A Nanobody Against a Mixed Polar and Nonpolar Site on a Secreted Protein

A surface that mixes oily side chains with charged ones poses two problems at once. A binder must cover the nonpolar groups closely enough to exclude water, yet avoid burying polar groups without a partner. The secreted protein studied here presented such a site, with leucines and a phenylalanine set among arginines, a glutamine and an aspartate, spread over helix, strand and loop. The binder was a nanobody of 115 residues. All structures and binding effects described here were calculated, and only experiments could confirm them.

Target sequence: MTEDGVPGVGVAVHDSGSGRVGLVASHRSPHVLLRPLDGGREWEADPGHLRPLSRAEFLSAQLAEVNARSRHPRPC

Starting nanobody: EVQLVESGGGLVQAGESLRLSCAASGSISGVLASGWYRQPPGKQREGVAAIDPDGSTAYAESVKGRFAISKANAKNTVYLQMNSLRPEDTAVYYCKVLSKYPAYWGQGTQVTVSS

In silico complex, binder last:
């Protein structure tokens, strides 16, 4: 129901597939390449799983992303 | 390469104020957000405050009303005004700048608040 459903390069998004927030680094049809906010390794995401963040959400994710990175490596 | 240098840390008594500065050694293109983080003794690093290019801010609940983040874009500098300091604010404080690519981190500055 979204227009094209693919956020532009440089847009901060939530990826429901991974549960992570990232920046759109490039479009790599049929996927999108995302970069972590803390500057780690990029990952491929399904464009249908991406939701652009508002500015307020982005700032909150910036603070929480540091904490989430600390916890995230543990789920395995 | 660009380096972030924190300054303004030190030893203060509870109730006093400090102002931290984070200066970039050069221009950083494509800044998306800047922030301050801290690592208390024996604890994980936690977010303290963040600011975006439009001037919008966010704060950890434990510092709201006491700390204020600001920036001077022309100086490539981010500030953290810390008022009403408590012993619980004792930590190494780190500056972070997120650009379109890697985040930049400072080396940290020690803030110690004695009673």
């Amino acid at each position: 129901m979204t227009e094209d459903g693919v956020p532009g390069v440089g847009v901060a998004v939530h990826d429901s597939g991974s549960g992570r927030v990232g920046l759109v680094a490039s479009h790599r049809s049929p996927h999108v390449l995302l970069r972590p906010l803390d500057g780690g390794r990029e990952w491929e995401a399904d464009p249908g799983h991406l939701r652009p963040l508002s500015r307020a959400e982005f700032l909150s994710a910036q603070l929480a992303e540091v904490n989430a990175r600390s916890r995230h490596p543990r789920p395995c | 390469e660009v380096q972030l240098v924190e300054s303004g840390g030190g030893l203060v008594q509870a109730g006093e104020s400090l102002r931290l500065s984070c200066a970039a050694s050069g221009s950083i293109s494509g800044v998306l957000a800047s922030g301050w983080y801290r690592q208390p003794p024996g604890k994980q690093r936690e977010g303290v405050a963040a600011i975006d290019p439009d001037g919008s801010t966010a704060y950890a609940e434990s510092v709201k009303g006491r700390f204020a983040i600001s920036k001077a874009n022309a100086k490539n500098t981010v500030y953290l005004q810390m008022n009403s300091l408590r012993p619980e604010d004792t930590a190494v404080y780190y500056c972070k700048v997120l650009s379109k690519y890697p985040a930049y981190w400072g080396q940290g500055t020690q803030v110690t608040v004695s009673s």

Residues are numbered sequentially along each chain, not by an antibody convention. At the outset, the nanobody's Leu32, Ala33 and Leu98 gathered around the target's Phe58, while CDR2 met the target's helix at Arg55, Leu59 and Leu63. The nanobody's framework residue Tyr37 touched the target's Leu63 and Val66 and hydrogen-bonded to the backbone of Gln62. Each design was built on the current lead, initially this starting sequence, and compared with it. Every swap below was in the nanobody, and the contact partners named belong to the target.

The first design carried Asp54Met in CDR2, where the aspartate had rested against Arg55 and formed a salt bridge with it. Predicted affinity was essentially unchanged, and the swap was not kept. Methionine still lay against Arg55 but could not pair with its charge. An arginine offers a hydrocarbon stem as well as a charged tip, so nonpolar contact may have made up for the lost salt bridge.

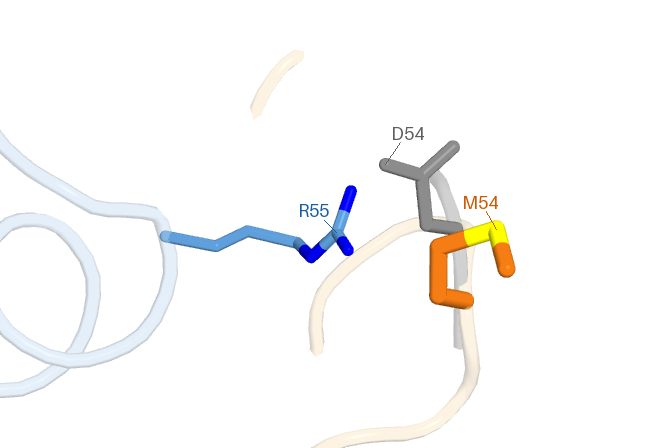
Asp54Met beside the target's Arg55, with the old side chain in gray, the new one in orange and target residues in blue. These views use one predicted model apiece and draw its polar contacts as dashes; only those that persist from model to model count as bonds in the text.

Lys100Val replaced a CDR3 lysine that only grazed Arg35. The predicted effect was neutral, leaving the starting sequence in the lead. Valine made a hydrogen bond to Arg35 through its backbone, an interaction that requires no particular side chain, and the lysine's charge apparently contributed little.

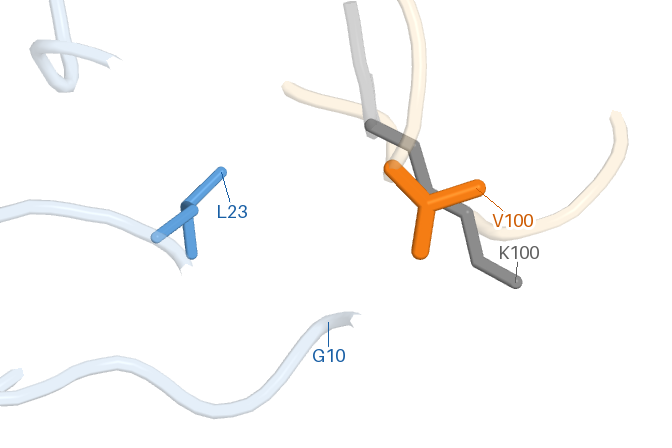
Lys100Val with the target's Gly10 and Leu23.

Ala58Val enlarged a CDR2 residue whose methyl group sat against Leu59. This swap was predicted to improve binding, and the design became the current lead. Valine reached both Leu59 and Leu63, and elsewhere the nanobody's Trp105 gained a hydrogen bond to the backbone of Asp38. Leucines four residues apart lie on the same face of a helix, and a compact, branched side chain probably covered that oily patch more fully than alanine had.

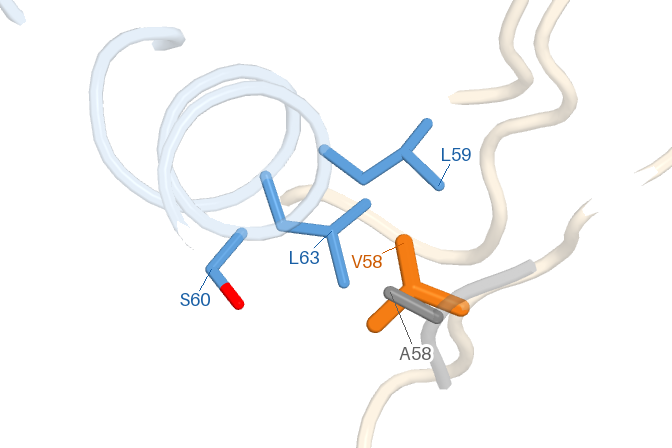
Ala58Val with the target's Leu59, Ser60 and Leu63.

With Val58 in place, Asp54Ile was tried at the aspartate that paired with Arg55. Predicted affinity held level, so aspartate stayed. Isoleucine leaned on the arginine without a salt bridge, as methionine had. The charge pair seemed exchangeable for nonpolar contact, perhaps because water weakens salt bridges near the edge of an interface.

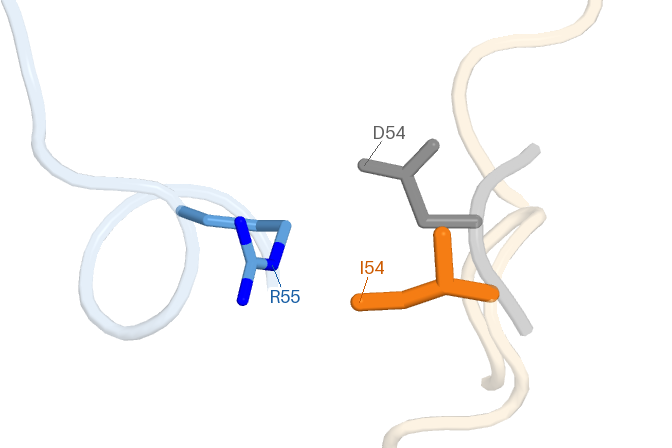
Asp54Ile beside the target's Arg55.

Another design combined Ala50Ile, Ile51Val, Thr57Leu and Tyr101Pro. In the current lead, Ala50 sat against Gln62, Ile51 and Thr57 brushed Leu59, and the backbone of Tyr101 hydrogen-bonded to Arg35. The set was predicted to impair binding and was dropped. No reliable bound arrangement emerged, so new contacts could not be read. Isoleucine may have crowded the helix, or proline, which lacks an amide hydrogen and restricts the chain, may have disturbed the backbone bond, but no single swap could be blamed.

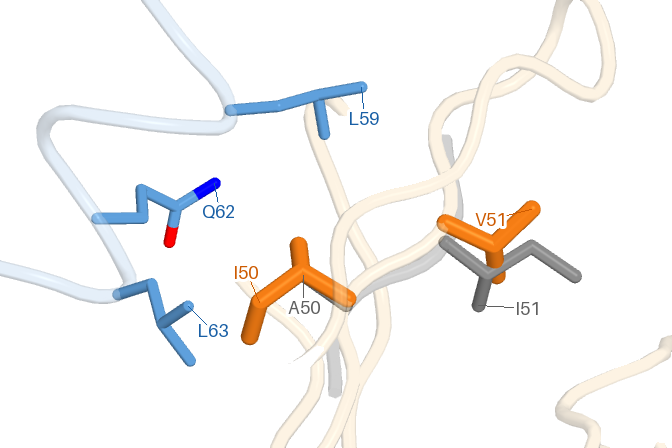
Ala50Ile and Ile51Val with the target's Leu59, Gln62 and Leu63.

Lys96Tyr altered a CDR3 lysine that hydrogen-bonded to Gln62. Predicted affinity fell, and lysine was retained. The model could not place this variant on the target with confidence. A rigid aromatic ring probably could not bring its hydroxyl to the spot reached by lysine's flexible, amine-tipped chain.

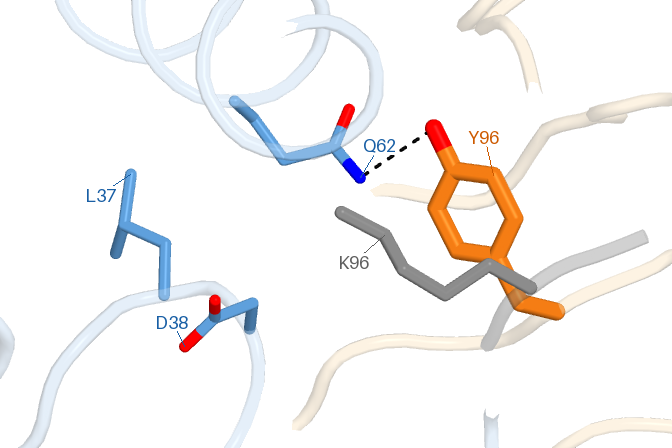
Lys96Tyr with the target's Leu37, Asp38 and Gln62.

Asp52Gly removed a CDR2 side chain that formed a salt bridge with Arg55 and lay against Leu59. The predicted effect was negative, and the current lead stood. The variant's position on the target was uncertain. Glycine could supply neither side-chain contact and may also have loosened the loop, so the loss could not be attributed to charge alone.

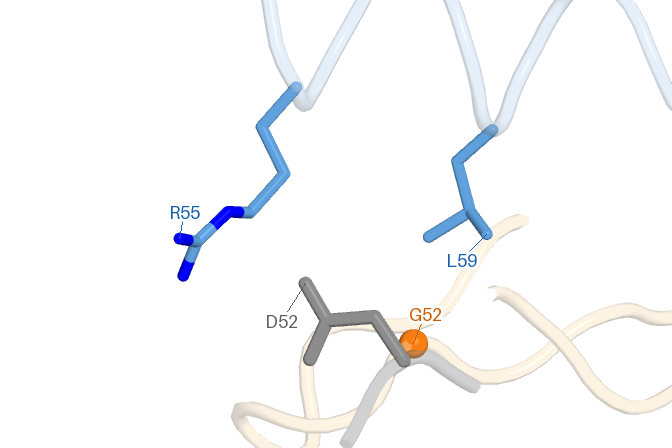
Asp52Gly with the target's Arg55 and Leu59.

Lys96Thr put a small polar residue in place of the lysine bonded to Gln62. It was predicted to diminish binding and was set aside. Again there was no dependable model of the complex. Since both a bulky and a short hydroxyl-bearing residue had fared poorly, the position likely depended on lysine's reach, its charged amine, or both.

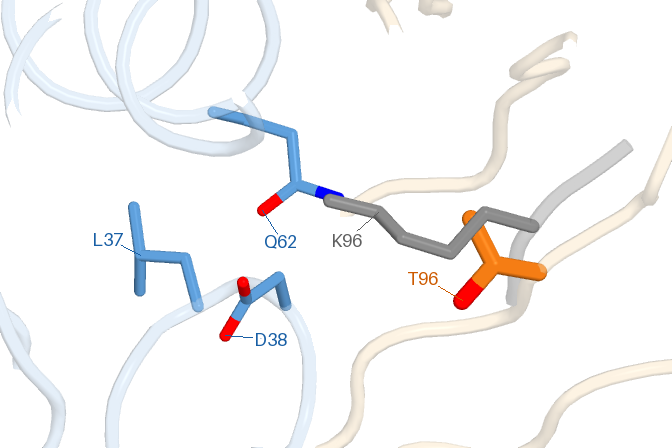
Lys96Thr with the target's Leu37, Asp38 and Gln62.

Val58Lys introduced a charge where valine spanned Leu59 and Leu63. The design ranked worse in predicted binding, so valine remained. Lysine kept the contact with Leu59 and added a hydrogen bond to Ser60, but no longer covered Leu63. An exposed hydrogen bond, which must compete with water, was probably a poor exchange for a close nonpolar fit.

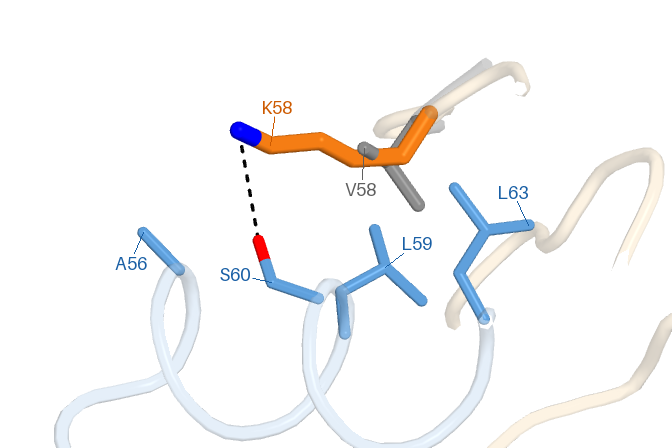
Val58Lys with the target's Ala56, Leu59, Ser60 and Leu63.

Ala33Leu, Ala50Tyr, Asp52Asn and Thr57Val were then made together. Ala33, in CDR1, had nestled against Phe58 and Gln62, and Ala50 against Gln62. Asp52 had engaged Arg55 and Leu59, which Thr57 touched only lightly. Predicted affinity dropped, and none of the swaps was carried forward. The complex could not be modelled reliably. Enlarging two alanines that faced the helix may have caused crowding, although removing the charge at position 52 was another possible cause.

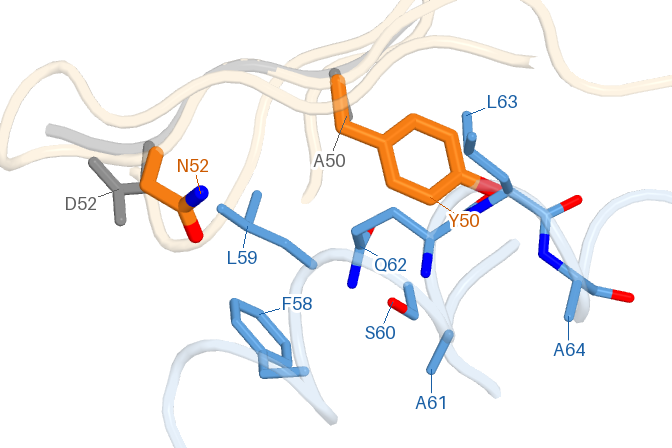
Ala50Tyr and Asp52Asn, with the variant laid onto the earlier design's pose, beside the target's residues from Phe58 to Ala64.

Ala33Pro changed only the alanine lying against Phe58 and Gln62. This swap was predicted to impair binding severely and was discarded. No convincing placement on the target was found. Proline adds a ring, restricts the backbone and removes a hydrogen-bond donor, any of which could have upset a close fit between CDR1 and the helix.

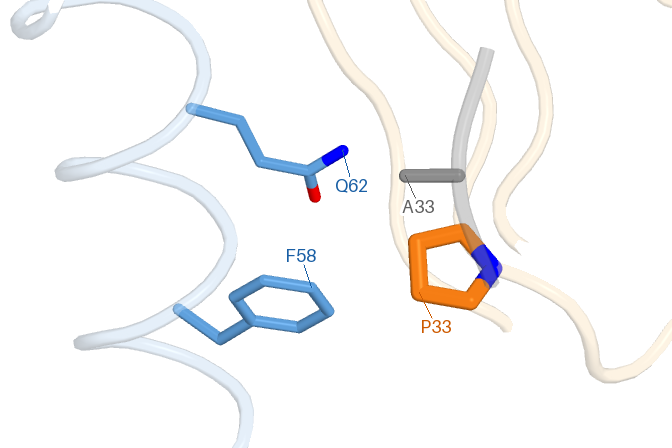
Ala33Pro with the target's Phe58 and Gln62.

Thr57Phe placed an aromatic ring at a CDR2 position that had only marginal contact with Leu59. The predicted effect was negligible, and threonine was kept. Phenylalanine did no more than skim the same leucine. The side chain probably pointed mostly away from the target, where added nonpolar area had nothing to cover.

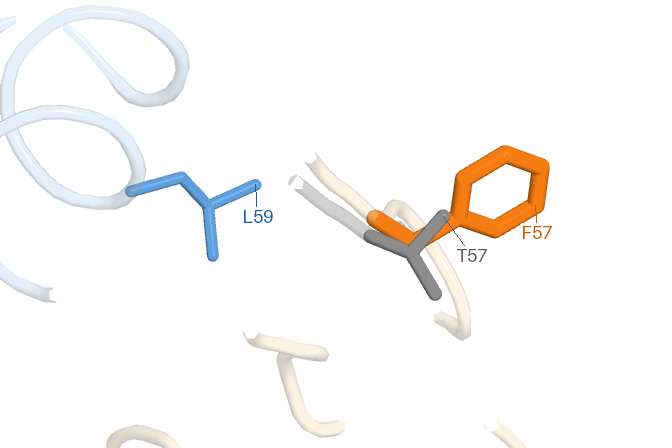
Thr57Phe near the target's Leu59.

A further design joined Gly30His, Asp54Tyr, Ser56Glu and Tyr59Ala. Gly30 had no consistent partner, Asp54 made its salt bridge with Arg55, Ser56 hydrogen-bonded to the same arginine, and Tyr59 brushed the target's Leu63. Predicted affinity rose, and all four swaps passed into the current lead. Tyr54 now lay against Arg55, while Glu56 only grazed Leu59. His30 found no lasting contact, Ala59 stayed at the fringe of Leu63, and the nanobody's Lys100 gained contact with Val9. An aromatic face can associate favorably with arginine, which offered one explanation, but the gain belonged to the set as a whole.

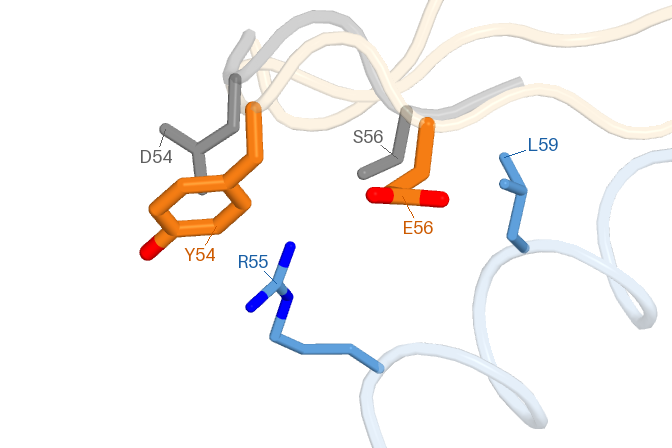
Asp54Tyr and Ser56Glu with the target's Arg55 and Leu59.

On that background came Ala33Ile, Ile51Pro, Tyr54Leu and Val58Leu. The outgoing Ala33 touched Phe58 and Gln62, Ile51 skimmed Leu59, Tyr54 rested on Arg55, and Val58 covered Leu59 and Leu63. The predicted effect was strongly negative, and the current lead was unchanged. The variant had no trustworthy bound structure. Extra bulk at position 33 would fit the earlier losses involving that alanine, but a proline at the start of CDR2 could also have distorted the fold, and the four effects were not separable.

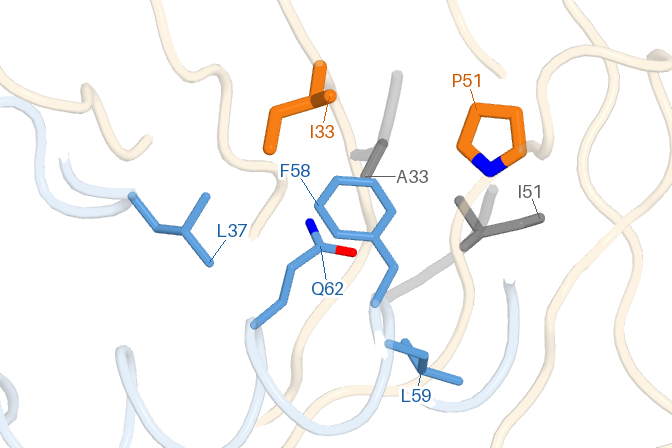
Ala33Ile and Ile51Pro with the target's Leu37, Phe58, Leu59 and Gln62.

Pro102Arg changed a CDR3 proline that had no regular contact with the target. It was predicted to boost binding greatly, and this design took over as the current lead. The arginine made only glancing contact with Arg35, and the nanobody's Ala33 lost its contact with Phe58. These changes did not explain so large a gain. Removing proline may have let CDR3 settle more favorably, or the added positive charge may have helped at a distance, but neither idea was tested.

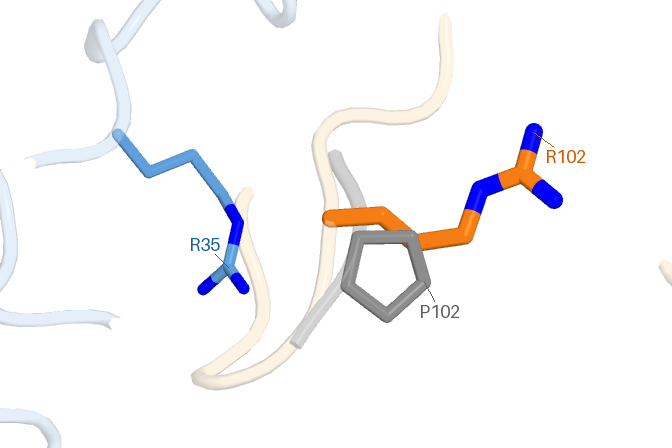
Pro102Arg near the target's Arg35.

Ala50Ser added a single hydroxyl to the alanine that sat against Gln62. Predicted affinity fell sharply, so alanine stayed. Serine made only faint contacts with Leu59, Gln62 and Leu63, and the return of the contact between the nanobody's Ala33 and Phe58 did not compensate. A hydroxyl enclosed beside two leucines would give up its water without necessarily finding a partner, which suggested a snug position suited to a small nonpolar group.

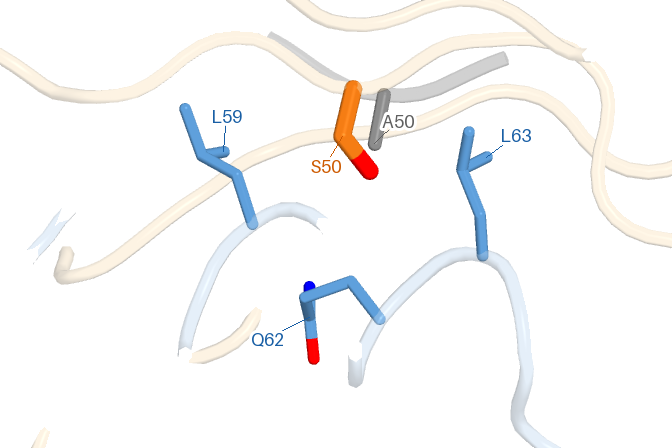
Ala50Ser with the target's Leu59, Gln62 and Leu63.

Tyr54Phe took the hydroxyl off the ring resting on Arg55. Binding was predicted to stay much as it was, and tyrosine was retained. Phenylalanine kept the contact, while the backbone of the nanobody's Arg45 gained a hydrogen bond to Ser70. The tyrosine hydroxyl thus appeared dispensable, in keeping with this position's tolerance of methionine and isoleucine.

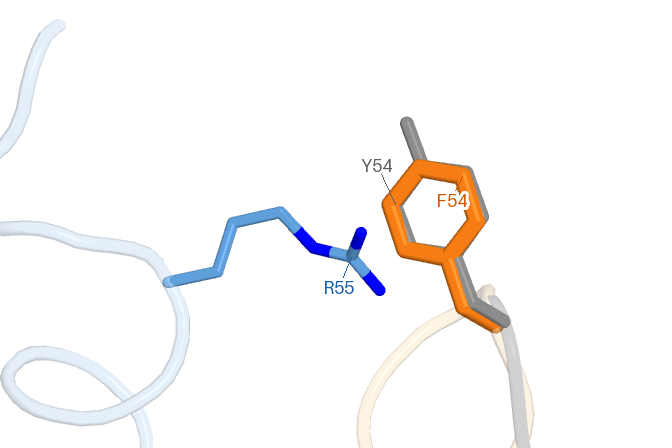
Tyr54Phe beside the target's Arg55.

Lys100Arg exchanged one basic residue for another. By now the lysine lay along Val9 and Gly10 and hydrogen-bonded to Arg35 through its backbone. Predicted affinity showed no clear change, and lysine remained. Arginine preserved the Gly10 contact and the bond to Arg35, but met Val9 through a hydrogen bond to that residue's backbone. Together with the earlier valine result, this suggested that the main chain mattered more here than the side chain.

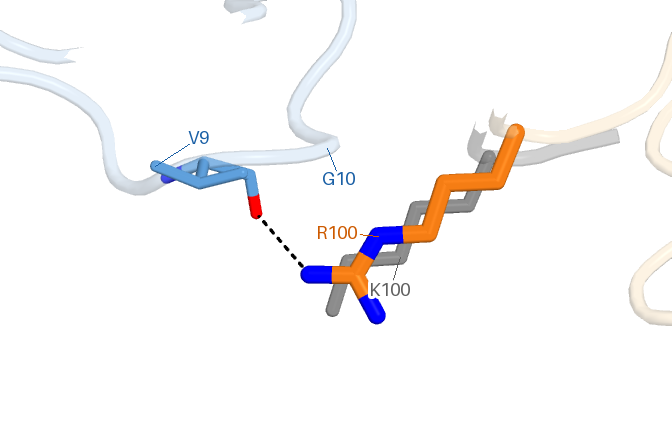
Lys100Arg with the target's Val9 and Gly10.

Val58Tyr put a large ring in place of the valine covering Leu59 and Leu63. In predicted binding it ranked worse, and it was not adopted. Tyrosine touched both leucines and Ser60 as well, and the nanobody's Ala33 again met Phe58. Wider contact evidently did not mean a better fit, and the ring may have been too bulky to sit as neatly as valine.

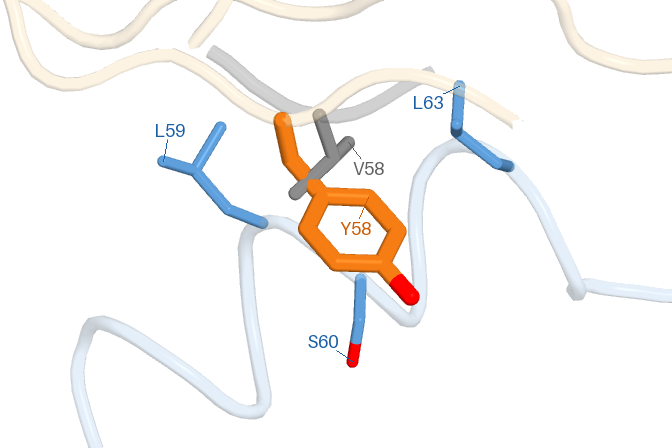
Val58Tyr with the target's Leu59, Ser60 and Leu63.

The best design overall was therefore the one completed by Pro102Arg, which also carried Gly30His, Asp54Tyr, Ser56Glu, Ala58Val and Tyr59Ala. It ranked far better than the starting nanobody in predicted binding, and its interface was modelled with confidence.

Final nanobody: EVQLVESGGGLVQAGESLRLSCAASGSISHVLASGWYRQPPGKQREGVAAIDPYGETVAAESVKGRFAISKANAKNTVYLQMNSLRPEDTAVYYCKVLSKYRAYWGQGTQVTVSS

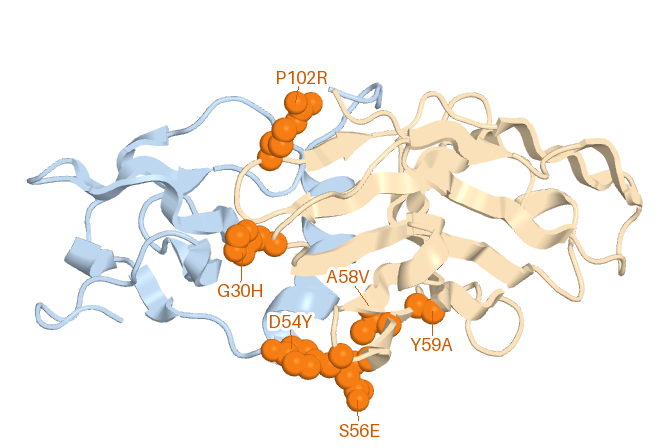
The whole final complex, with the target in pale blue, the nanobody in pale orange and the side chains that differ from the start as orange spheres.

Against this target, the predictions favored a close fit to the helix from compact nonpolar side chains. On the nanobody, that meant valine at position 58 to cover the target's Leu59 and Leu63, and alanines at 33 and 50 against Gln62. They also favored keeping Asp52 beside Leu59, and Lys96, which in the final model hydrogen-bonded to both Gln62 and the backbone of Leu37. The nanobody's Leu32 and Leu98 covered the target's Leu23 and Phe58, while Tyr37 and Trp105 bonded to the target's backbone, although none of these four was varied.

Around that core, the predictions allowed more freedom. Position 54 accepted acidic, aliphatic or aromatic side chains against Arg55, position 57 tolerated a ring, and position 100 kept its backbone bond to Arg35 with lysine, arginine or valine. Arginine was strongly favored over proline at 102, for reasons that remained unclear. The changes to avoid, by these predictions, were proline at 33, a hydroxyl at 50, loss of the side chain at 52, tyrosine or threonine at 96, and a long charged chain or large ring at 58. Extra bulk at 33 or 50 was also suspect, although it was tried only alongside other swaps.